# Mutating a nanobody against an addiction module antidote protein

The starting design was a nanobody (VHH) modelled against an addiction module antidote protein from Burkholderiales. Every structure and binding outcome here comes from computation, not from experiment.

Target sequence: MKHTDWLNNKLKDDNFAAQYLTQAAQDLEPAVFIAALRHVVDARGGLAKVADVGNLSKASLYKAIPHSGQGNPTARTMFAALRASGLNLTFSAATQ

Starting nanobody: EVQLVESGGGLVQAGGSLRLSCVASGITNSELSMAWYRQPPGNERDWVATIILGKTYYADSVKGRFTVSRDNAKNTLYLQMNSLEPEDTATYYCWDILRDIWGQGTLVTVSS

Computed backbone of the complex, before any changes:
Amino acid sequence: MKHTDWLNNKLKDDNFAAQYLTQAAQDLEPAVFIAALRHVVDARGGLAKVADVGNLSKASLYKAIPHSGQGNPTARTMFAALRASGLNLTFSAATQ
Amino acid sequence: EVQLVESGGGLVQAGGSLRLSCVASGITNSELSMAWYRQPPGNERDWVATIILGKTYYADSVKGRFTVSRDNAKNTLYLQMNSLEPEDTATYYCWDILRDIWGQGTLVTVSS
């Protein structure tokens, strides 16, 4: 089994995908979250679906949410990726 | 720069045991989410085991023989391999799932 096949299959599960992004968002490095978001997108419809949902170009998405995490997506892009992936954003208070 | 270094490979007789280590450097206060893969000589890289989100997962071929564990204080992932068989001969790699980086590998040879 190729390394991405295992992860891709797990990320199709709604609860796993949500927990995966939540853990990635706790990392101090933003690139960790951006890379995690790209993996979720790839498992749940790809950049084509994000482009359709967000009325965005695929070229801009490729640069904004690369596998390396070395992108700087706008909030609009992030919300489009989350909606295309069937995920909601929620907040909780930080503890110390 | 984040790097992964595997170690602990070597030559062992069938039925023996080895413990592999994967040391992560350049990582700050993040919980490791890691996997082990192996590439037998002349074959494709195969999944072995994963520890992620507080759970462990194993390929059927290694269940009951291999155990993944980690030491957060040392940023080190371990693979304990027991009851080794010649079919376990491979180069073993660790993978940092959240950062999508691989180590260089450590060779395990199991003789009959």

Numbering runs sequentially along each chain rather than by an antibody scheme.

The nanobody lay across a largely helical surface. Its framework residues Y37, W47 and W102 met the target's H3 and W6, while CDR2 covered target residues W6, K10, F16, Q19, Y20 and Q23. CDR3 rested on the target's L7, Y20 and Q23 and formed a salt bridge from R99 to target D27. CDR1 added hydrogen bonds to target Q23 and D27.

Each round mutated the parent, meaning the best nanobody so far.

## Round 1: S30→G

S30→G left predicted binding about the same, and the parent stayed. This CDR1 serine had hydrogen-bonded to target D27, whereas glycine made no steady contact, so the bond appeared dispensable.

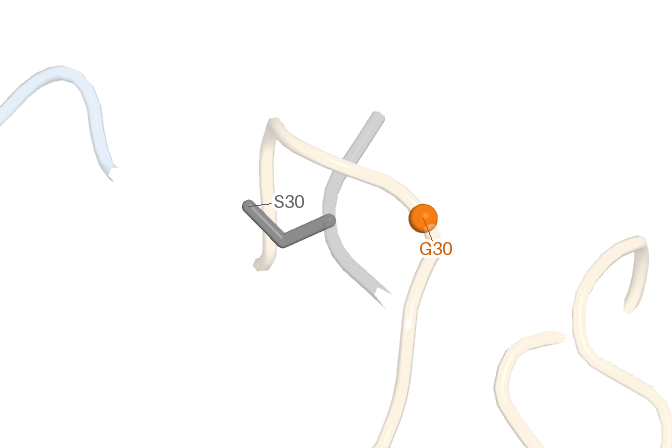
S30→G, with the old binder laid onto the new pose and no target residue near enough to draw; close-ups show old side chains gray, new ones orange and target residues blue. Dashes in these pictures mark polar contacts in a single prediction; the text counts only contacts that most of the models share.

## Round 2: I52→L + L98→I

I52→L + L98→I was predicted to bind much like the parent, which was retained. In CDR2, L52 kept target F16 but lost Y20. In CDR3, I98 added target A24 to Y20 and Q23. These isomer swaps preserved size and hydrophobicity, and the small contact changes may have cancelled.

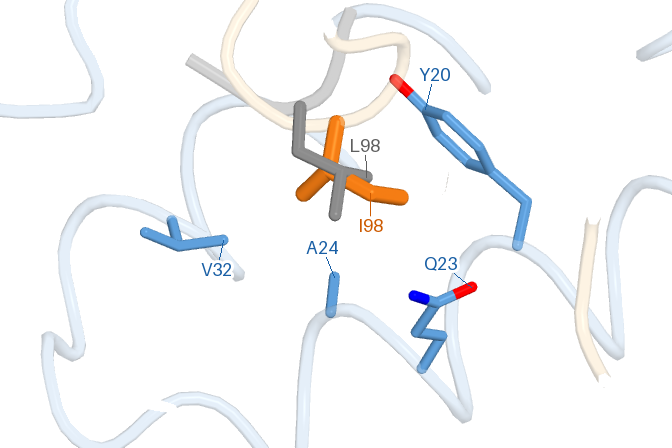
L98→I with target Y20, Q23, A24 and V32.

## Round 3: S30→G + L53→Y + Y57→S

With S30→G + L53→Y + Y57→S, the nanobody was predicted to bind more weakly and was discarded. No reliable pose emerged. S30→G had been harmless alone, which pointed toward CDR2: L53 had lain against target F16, Q19 and Q23, and Y57 had covered W6 and K10 with a ring that serine lacks.

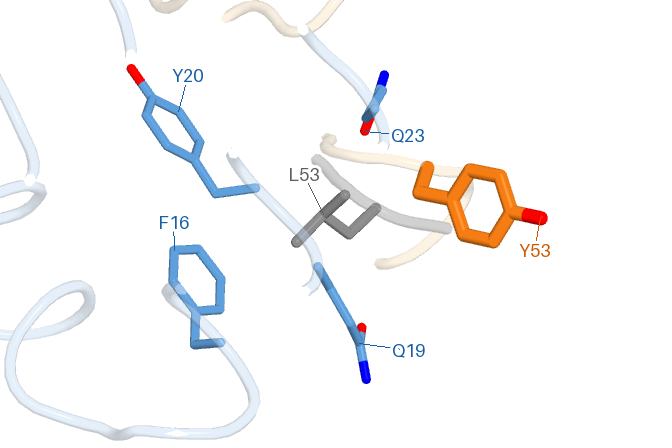
L53→Y, laid onto the parent's pose, with target F16, Q19, Y20 and Q23.

## Round 4: L53→R + L98→R

L53→R + L98→R was also predicted to bind more weakly, leaving the parent in place. Long, charged side chains replaced the leucines that had met target F16, Q19, Y20 and Q23. The pose was too uncertain to show which arginine was responsible.

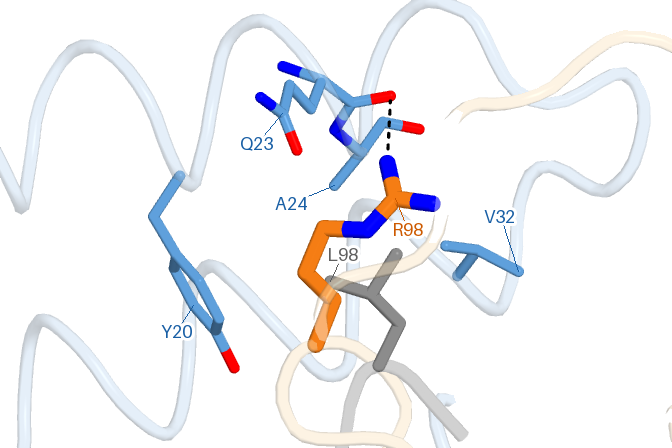
L98→R with target Y20, Q23, A24 and V32.

## Round 5: W95→G + I97→L

Predicted binding held level with W95→G + I97→L, and the parent remained. Both CDR3 positions had touched target L7. Glycine made no steady contact, and L97 met target H3 instead. New contacts from binder L32 to target Q23 and A24, and from binder Y37 to H3, perhaps compensated.

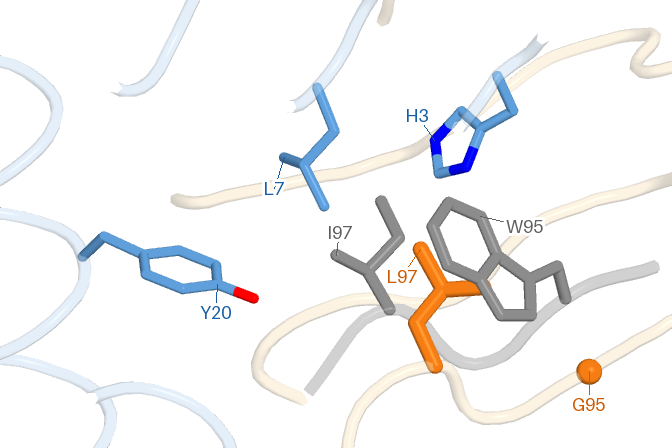
W95→G + I97→L with target H3, L7 and Y20.

## Round 6: L53→Q

L53→Q made no clear difference to predicted binding and was not kept. Glutamine gave up target F16 but stayed against Q19 and hydrogen-bonded to Q23. This CDR2 position seemed to accept a flexible polar residue, reasonably so beside the target's glutamines.

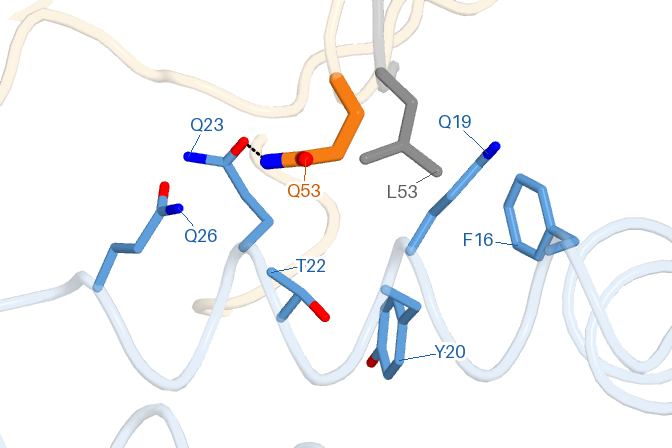
L53→Q with target F16, Q19, Y20, T22, Q23 and Q26.

## Round 7: S30→D + S33→T + L98→H

S30→D + S33→T + L98→H was predicted to bind about as tightly as the parent, which stood. In CDR1, D30 lost the bond to the similarly acidic target D27, while T33 preserved a hydroxyl and the bond to Q23. The H98 ring kept target Y20 and traded Q23 for A24 and V32.

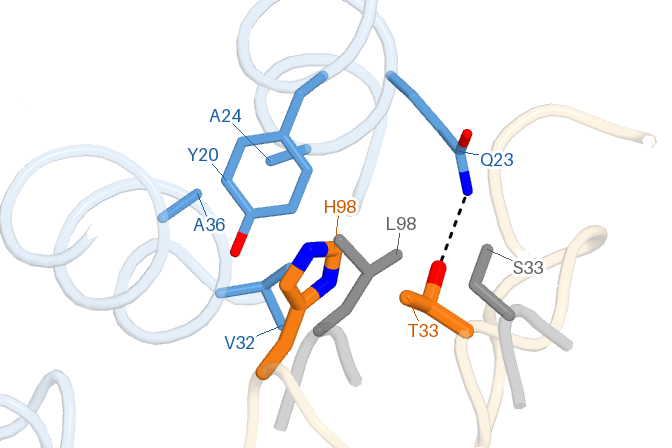
S33→T + L98→H with target Y20, Q23, A24, V32 and A36.

## Round 8: L53→R + I97→L + L98→F

L53→R + I97→L + L98→F was predicted to bind more tightly and became the parent. R53 lay along target Q19, T22 and Q23, hydrogen-bonding to Q19. L97 exchanged packing on target L7 for a backbone hydrogen bond to Y20. F98 retained target Y20 and Q23 and reached A24, V32 and A36, a mostly nonpolar patch suited to a phenyl ring.

Binder T28 and N29 in CDR1 also gained hydrogen bonds to target D27, L28 and Q23. No single mutation could be credited, but the presence of R53 here cast suspicion for round 4 on R98.

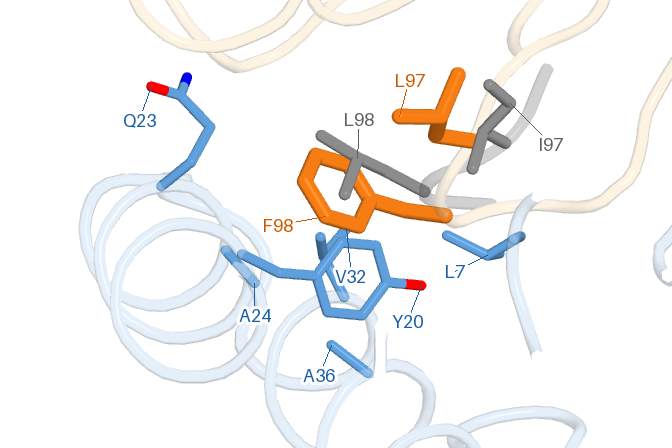
I97→L + L98→F with target L7, Y20, Q23, A24, V32 and A36.

## Round 9: S33→P + I52→L

The S33→P + I52→L variant was predicted to bind more tightly still and was carried forward. Proline only grazed target Q23, as serine had in the parent. L52 extended the packing from target F16 and Y20 to Q19 and Q23, and R53 gained a bond to Q23, although CDR1 lost hydrogen bonds involving the target's backbone. L52 had not spread this way in round 2, so its fit may have depended on its neighbours.

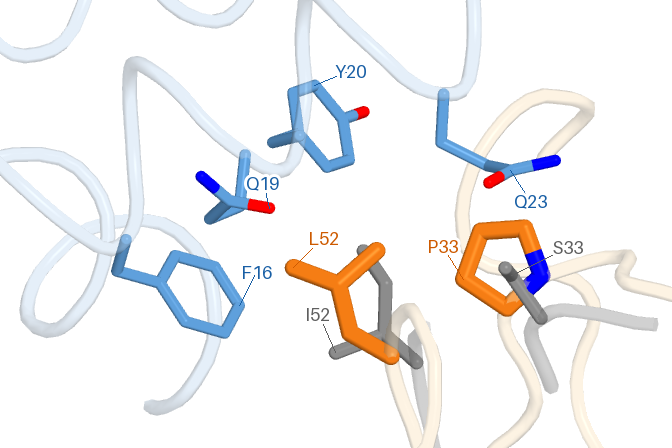
S33→P + I52→L with target F16, Q19, Y20 and Q23.

## Round 10: R53→Y

R53→Y was predicted to bind far more weakly and was dropped. Arginine had hydrogen-bonded to target Q19, Q23 and Q26 and lain against T22. Tyrosine merely rested on Q23, and binder L52 lost Q19. A rigid ring probably could not follow this polar surface as a flexible chain did.

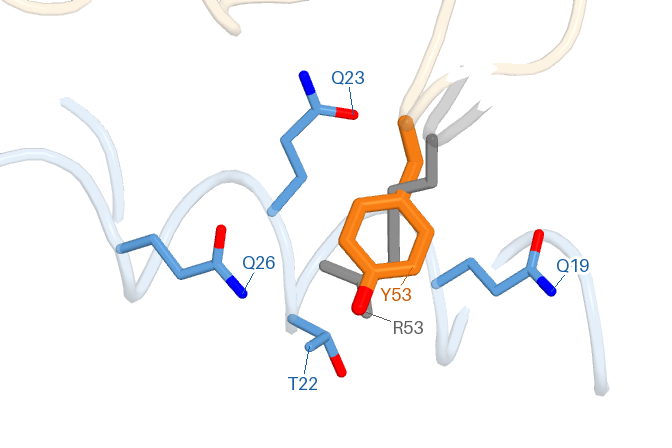
R53→Y with target Q19, T22, Q23 and Q26.

## Round 11: W95→M

After W95→M, predicted binding was essentially unchanged, so tryptophan stayed. The slimmer methionine kept target H3 but lost T4 and L7, while binder D100 and the F98 backbone gained hydrogen bonds to target H39. As in round 5, this CDR3 ring looked replaceable.

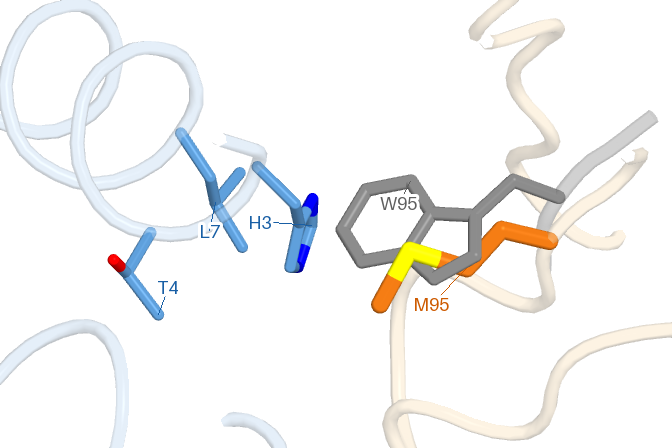
W95→M with target H3, T4 and L7.

## Round 12: N29→Y + R53→Q + F98→I

N29→Y + R53→Q + F98→I matched the parent in predicted binding and did not replace it. Q53 held only target Q23. However, Y29 in CDR1 bonded to Q23 and packed against Q26 and D27, which asparagine had only brushed, possibly offsetting that loss. I98 still covered target Y20, A24, V32 and A36, and added A35.

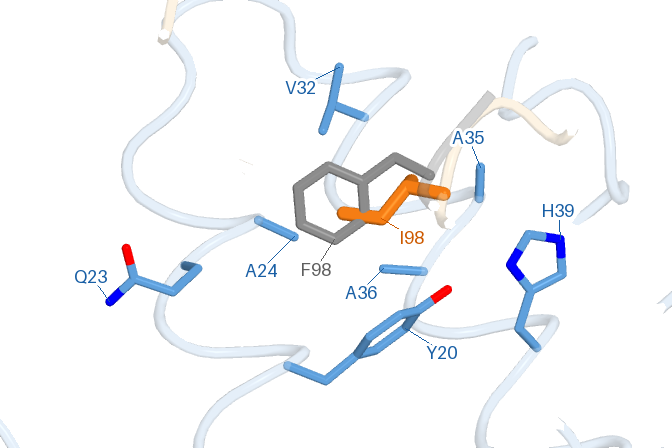
F98→I with target Y20, Q23, A24, V32, A35, A36 and H39.

## Round 13: T28→L + F98→W

T28→L + F98→W was predicted to bind much more weakly and was set aside. The CDR1 threonine had touched the target's L28, and its replacement found no steady partner. W98 kept phenylalanine's contacts and added a hydrogen bond to target Y20, while binder L52 lost Q23. The larger ring may have crowded the site, but the contacts did not explain so large a drop.

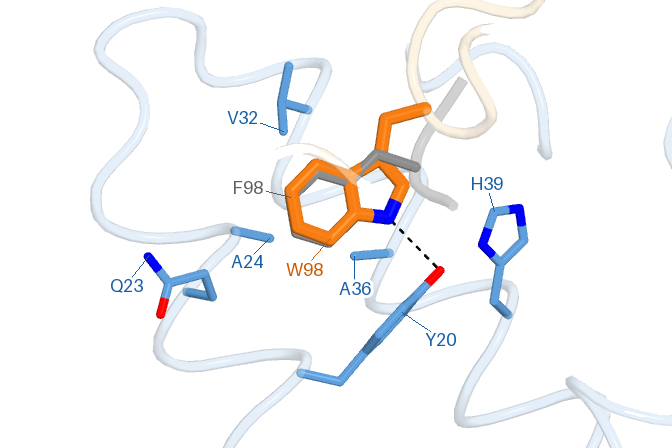
F98→W with target Y20, Q23, A24, V32, A36 and H39.

## Round 14: T50→R + F98→V

Much weaker binding was predicted for T50→R + F98→V, and the parent was kept. No dependable pose was found. Arginine brought bulk and charge where the small CDR2 threonine had met target W6, and valine may have been too short to span target Y20 to A36. Either could have been responsible.

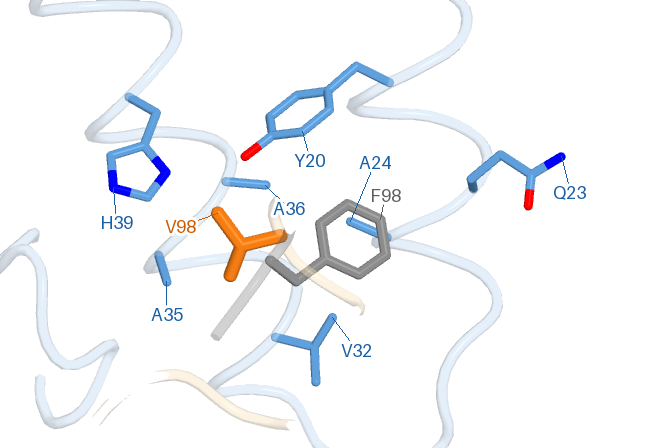
F98→V with target Y20, Q23, A24, V32, A35, A36 and H39.

## Round 15: F98→R

F98→R alone was predicted to bind far more weakly and was rejected. As in round 4, the nanobody had no trustworthy pose. The likely cause was the cost of burying a charge against target Y20, A24, V32 and A36, which offer no countercharge.

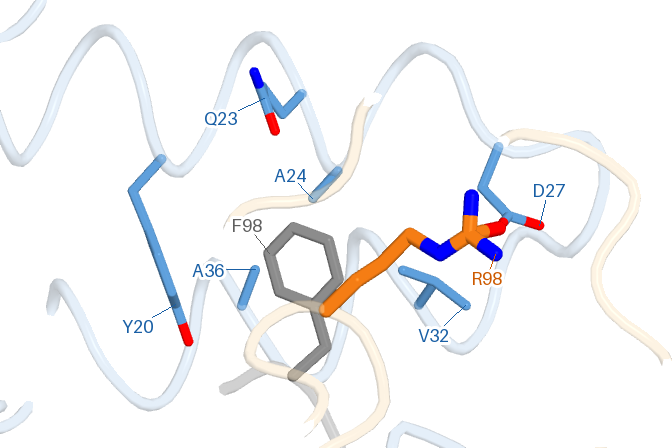
F98→R with target Y20, Q23, A24, D27, V32 and A36.

## Round 16: T28→I + K55→G + F98→L

The parent also survived T28→I + K55→G + F98→L, which was predicted to bind much more weakly. Binder I28 lost the target's L28, and G55 in CDR2 lost a faint contact with target N15. L98 no longer reached target Q23 or A36. Binder L52 also lost Y20 and Q23, and R53 its bond to Q19, suggesting a broader loosening.

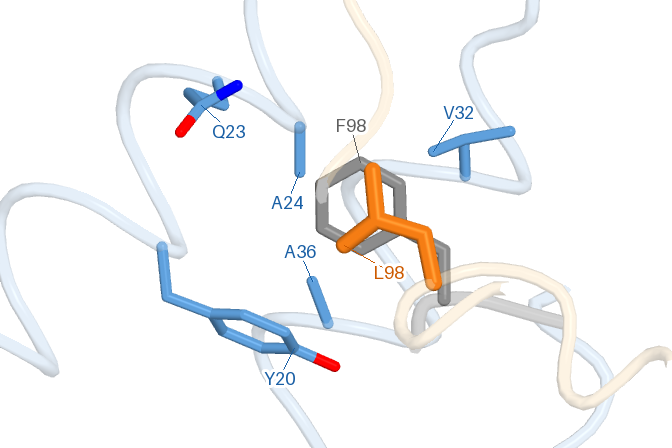
F98→L with target Y20, Q23, A24, V32 and A36.

## Round 17: N29→G + S30→G + F98→I

N29→G + S30→G + F98→I was predicted to bind comparably to the parent and was not adopted. The CDR1 glycines, replacing residues with little or no contact, only skimmed the target. I98 lost target Q23 but again held Y20, A24, V32 and A36, suggesting that position 98 needed nonpolar coverage more than aromaticity.

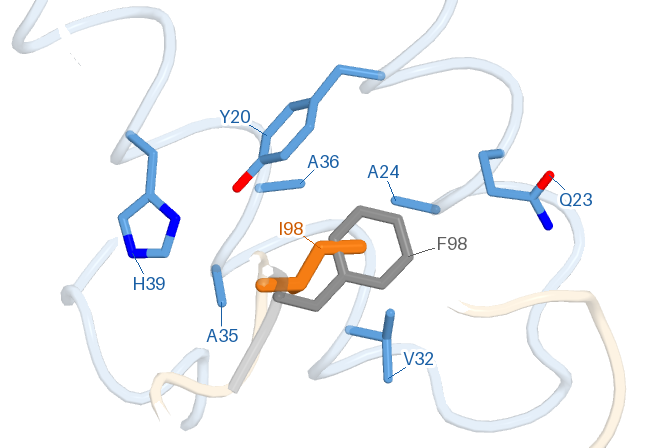
F98→I with target Y20, Q23, A24, V32, A35, A36 and H39.

## Round 18: T28→V + L52→F + F98→N

T28→V + L52→F + F98→N was predicted to bind far more weakly, so the parent remained. The pose shifted. Binder V28 lost the target's L28, while F52 retained leucine's partners. N98 hydrogen-bonded to target Y20, H39 and the V32 backbone, but stopped packing on Q23, A24 and V32. Polar bonds may have been a poor substitute for that packing, though the mutations could not be separated.

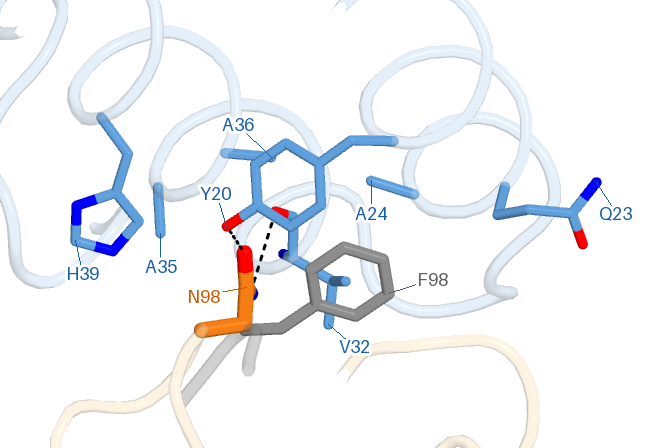
F98→N with target Y20, Q23, A24, V32, A35, A36 and H39.

## Round 19: E31→D

E31→D was predicted to bind more tightly and became the parent. This CDR1 glutamate had only grazed target Q23, whereas aspartate hydrogen-bonded to it through its backbone. With the charge unchanged, the shorter side chain may have helped the loop settle closer.

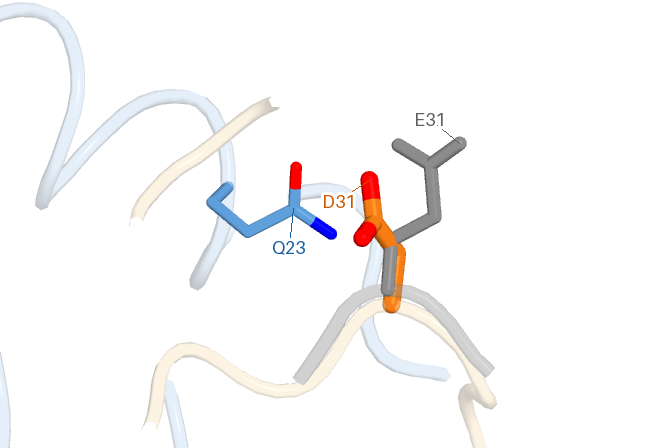
E31→D with target Q23.

## The final design

The best design came from round 19 and carried E31→D + S33→P + I52→L + L53→R + I97→L + L98→F. It was predicted to bind far more tightly than the start, with moderate confidence in the modelled interface.

Final nanobody: EVQLVESGGGLVQAGGSLRLSCVASGITNSDLPMAWYRQPPGNERDWVATILRGKTYYADSVKGRFTVSRDNAKNTLYLQMNSLEPEDTATYYCWDLFRDIWGQGTLVTVSS

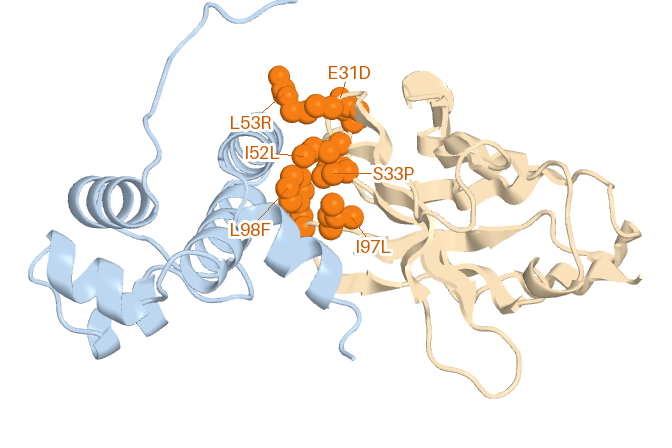
The final complex, with the target pale blue, the binder pale orange and side chains that differ from the start as orange spheres.

## What this target wants from a binder

The predictions favored a nonpolar side chain at binder position 98 that spanned target Y20, A24, V32 and A36, with phenylalanine and isoleucine both serving. They disfavored arginine there. Tryptophan, valine, leucine and asparagine fared poorly in place of phenylalanine, but always alongside other mutations.

At binder position 53, the predictions favored a flexible hydrogen-bonding residue for target Q19 and Q23: arginine was kept, glutamine tolerated and tyrosine disfavored. Aspartate was favored at 31, while L52, L97 and P33 arrived only in favorable combinations.

Binder T28 looked worth preserving, since every hydrophobic replacement accompanied much weaker predicted binding, though position 98 changed each time too. Binder positions 29, 30 and 95 were more forgiving. Throughout the retained designs, binder Y37, W47, T50, Y57 and W102 covered the region around target H3 and W6, and the favored final model paired the positive R99 with the target's acidic D27 and E29.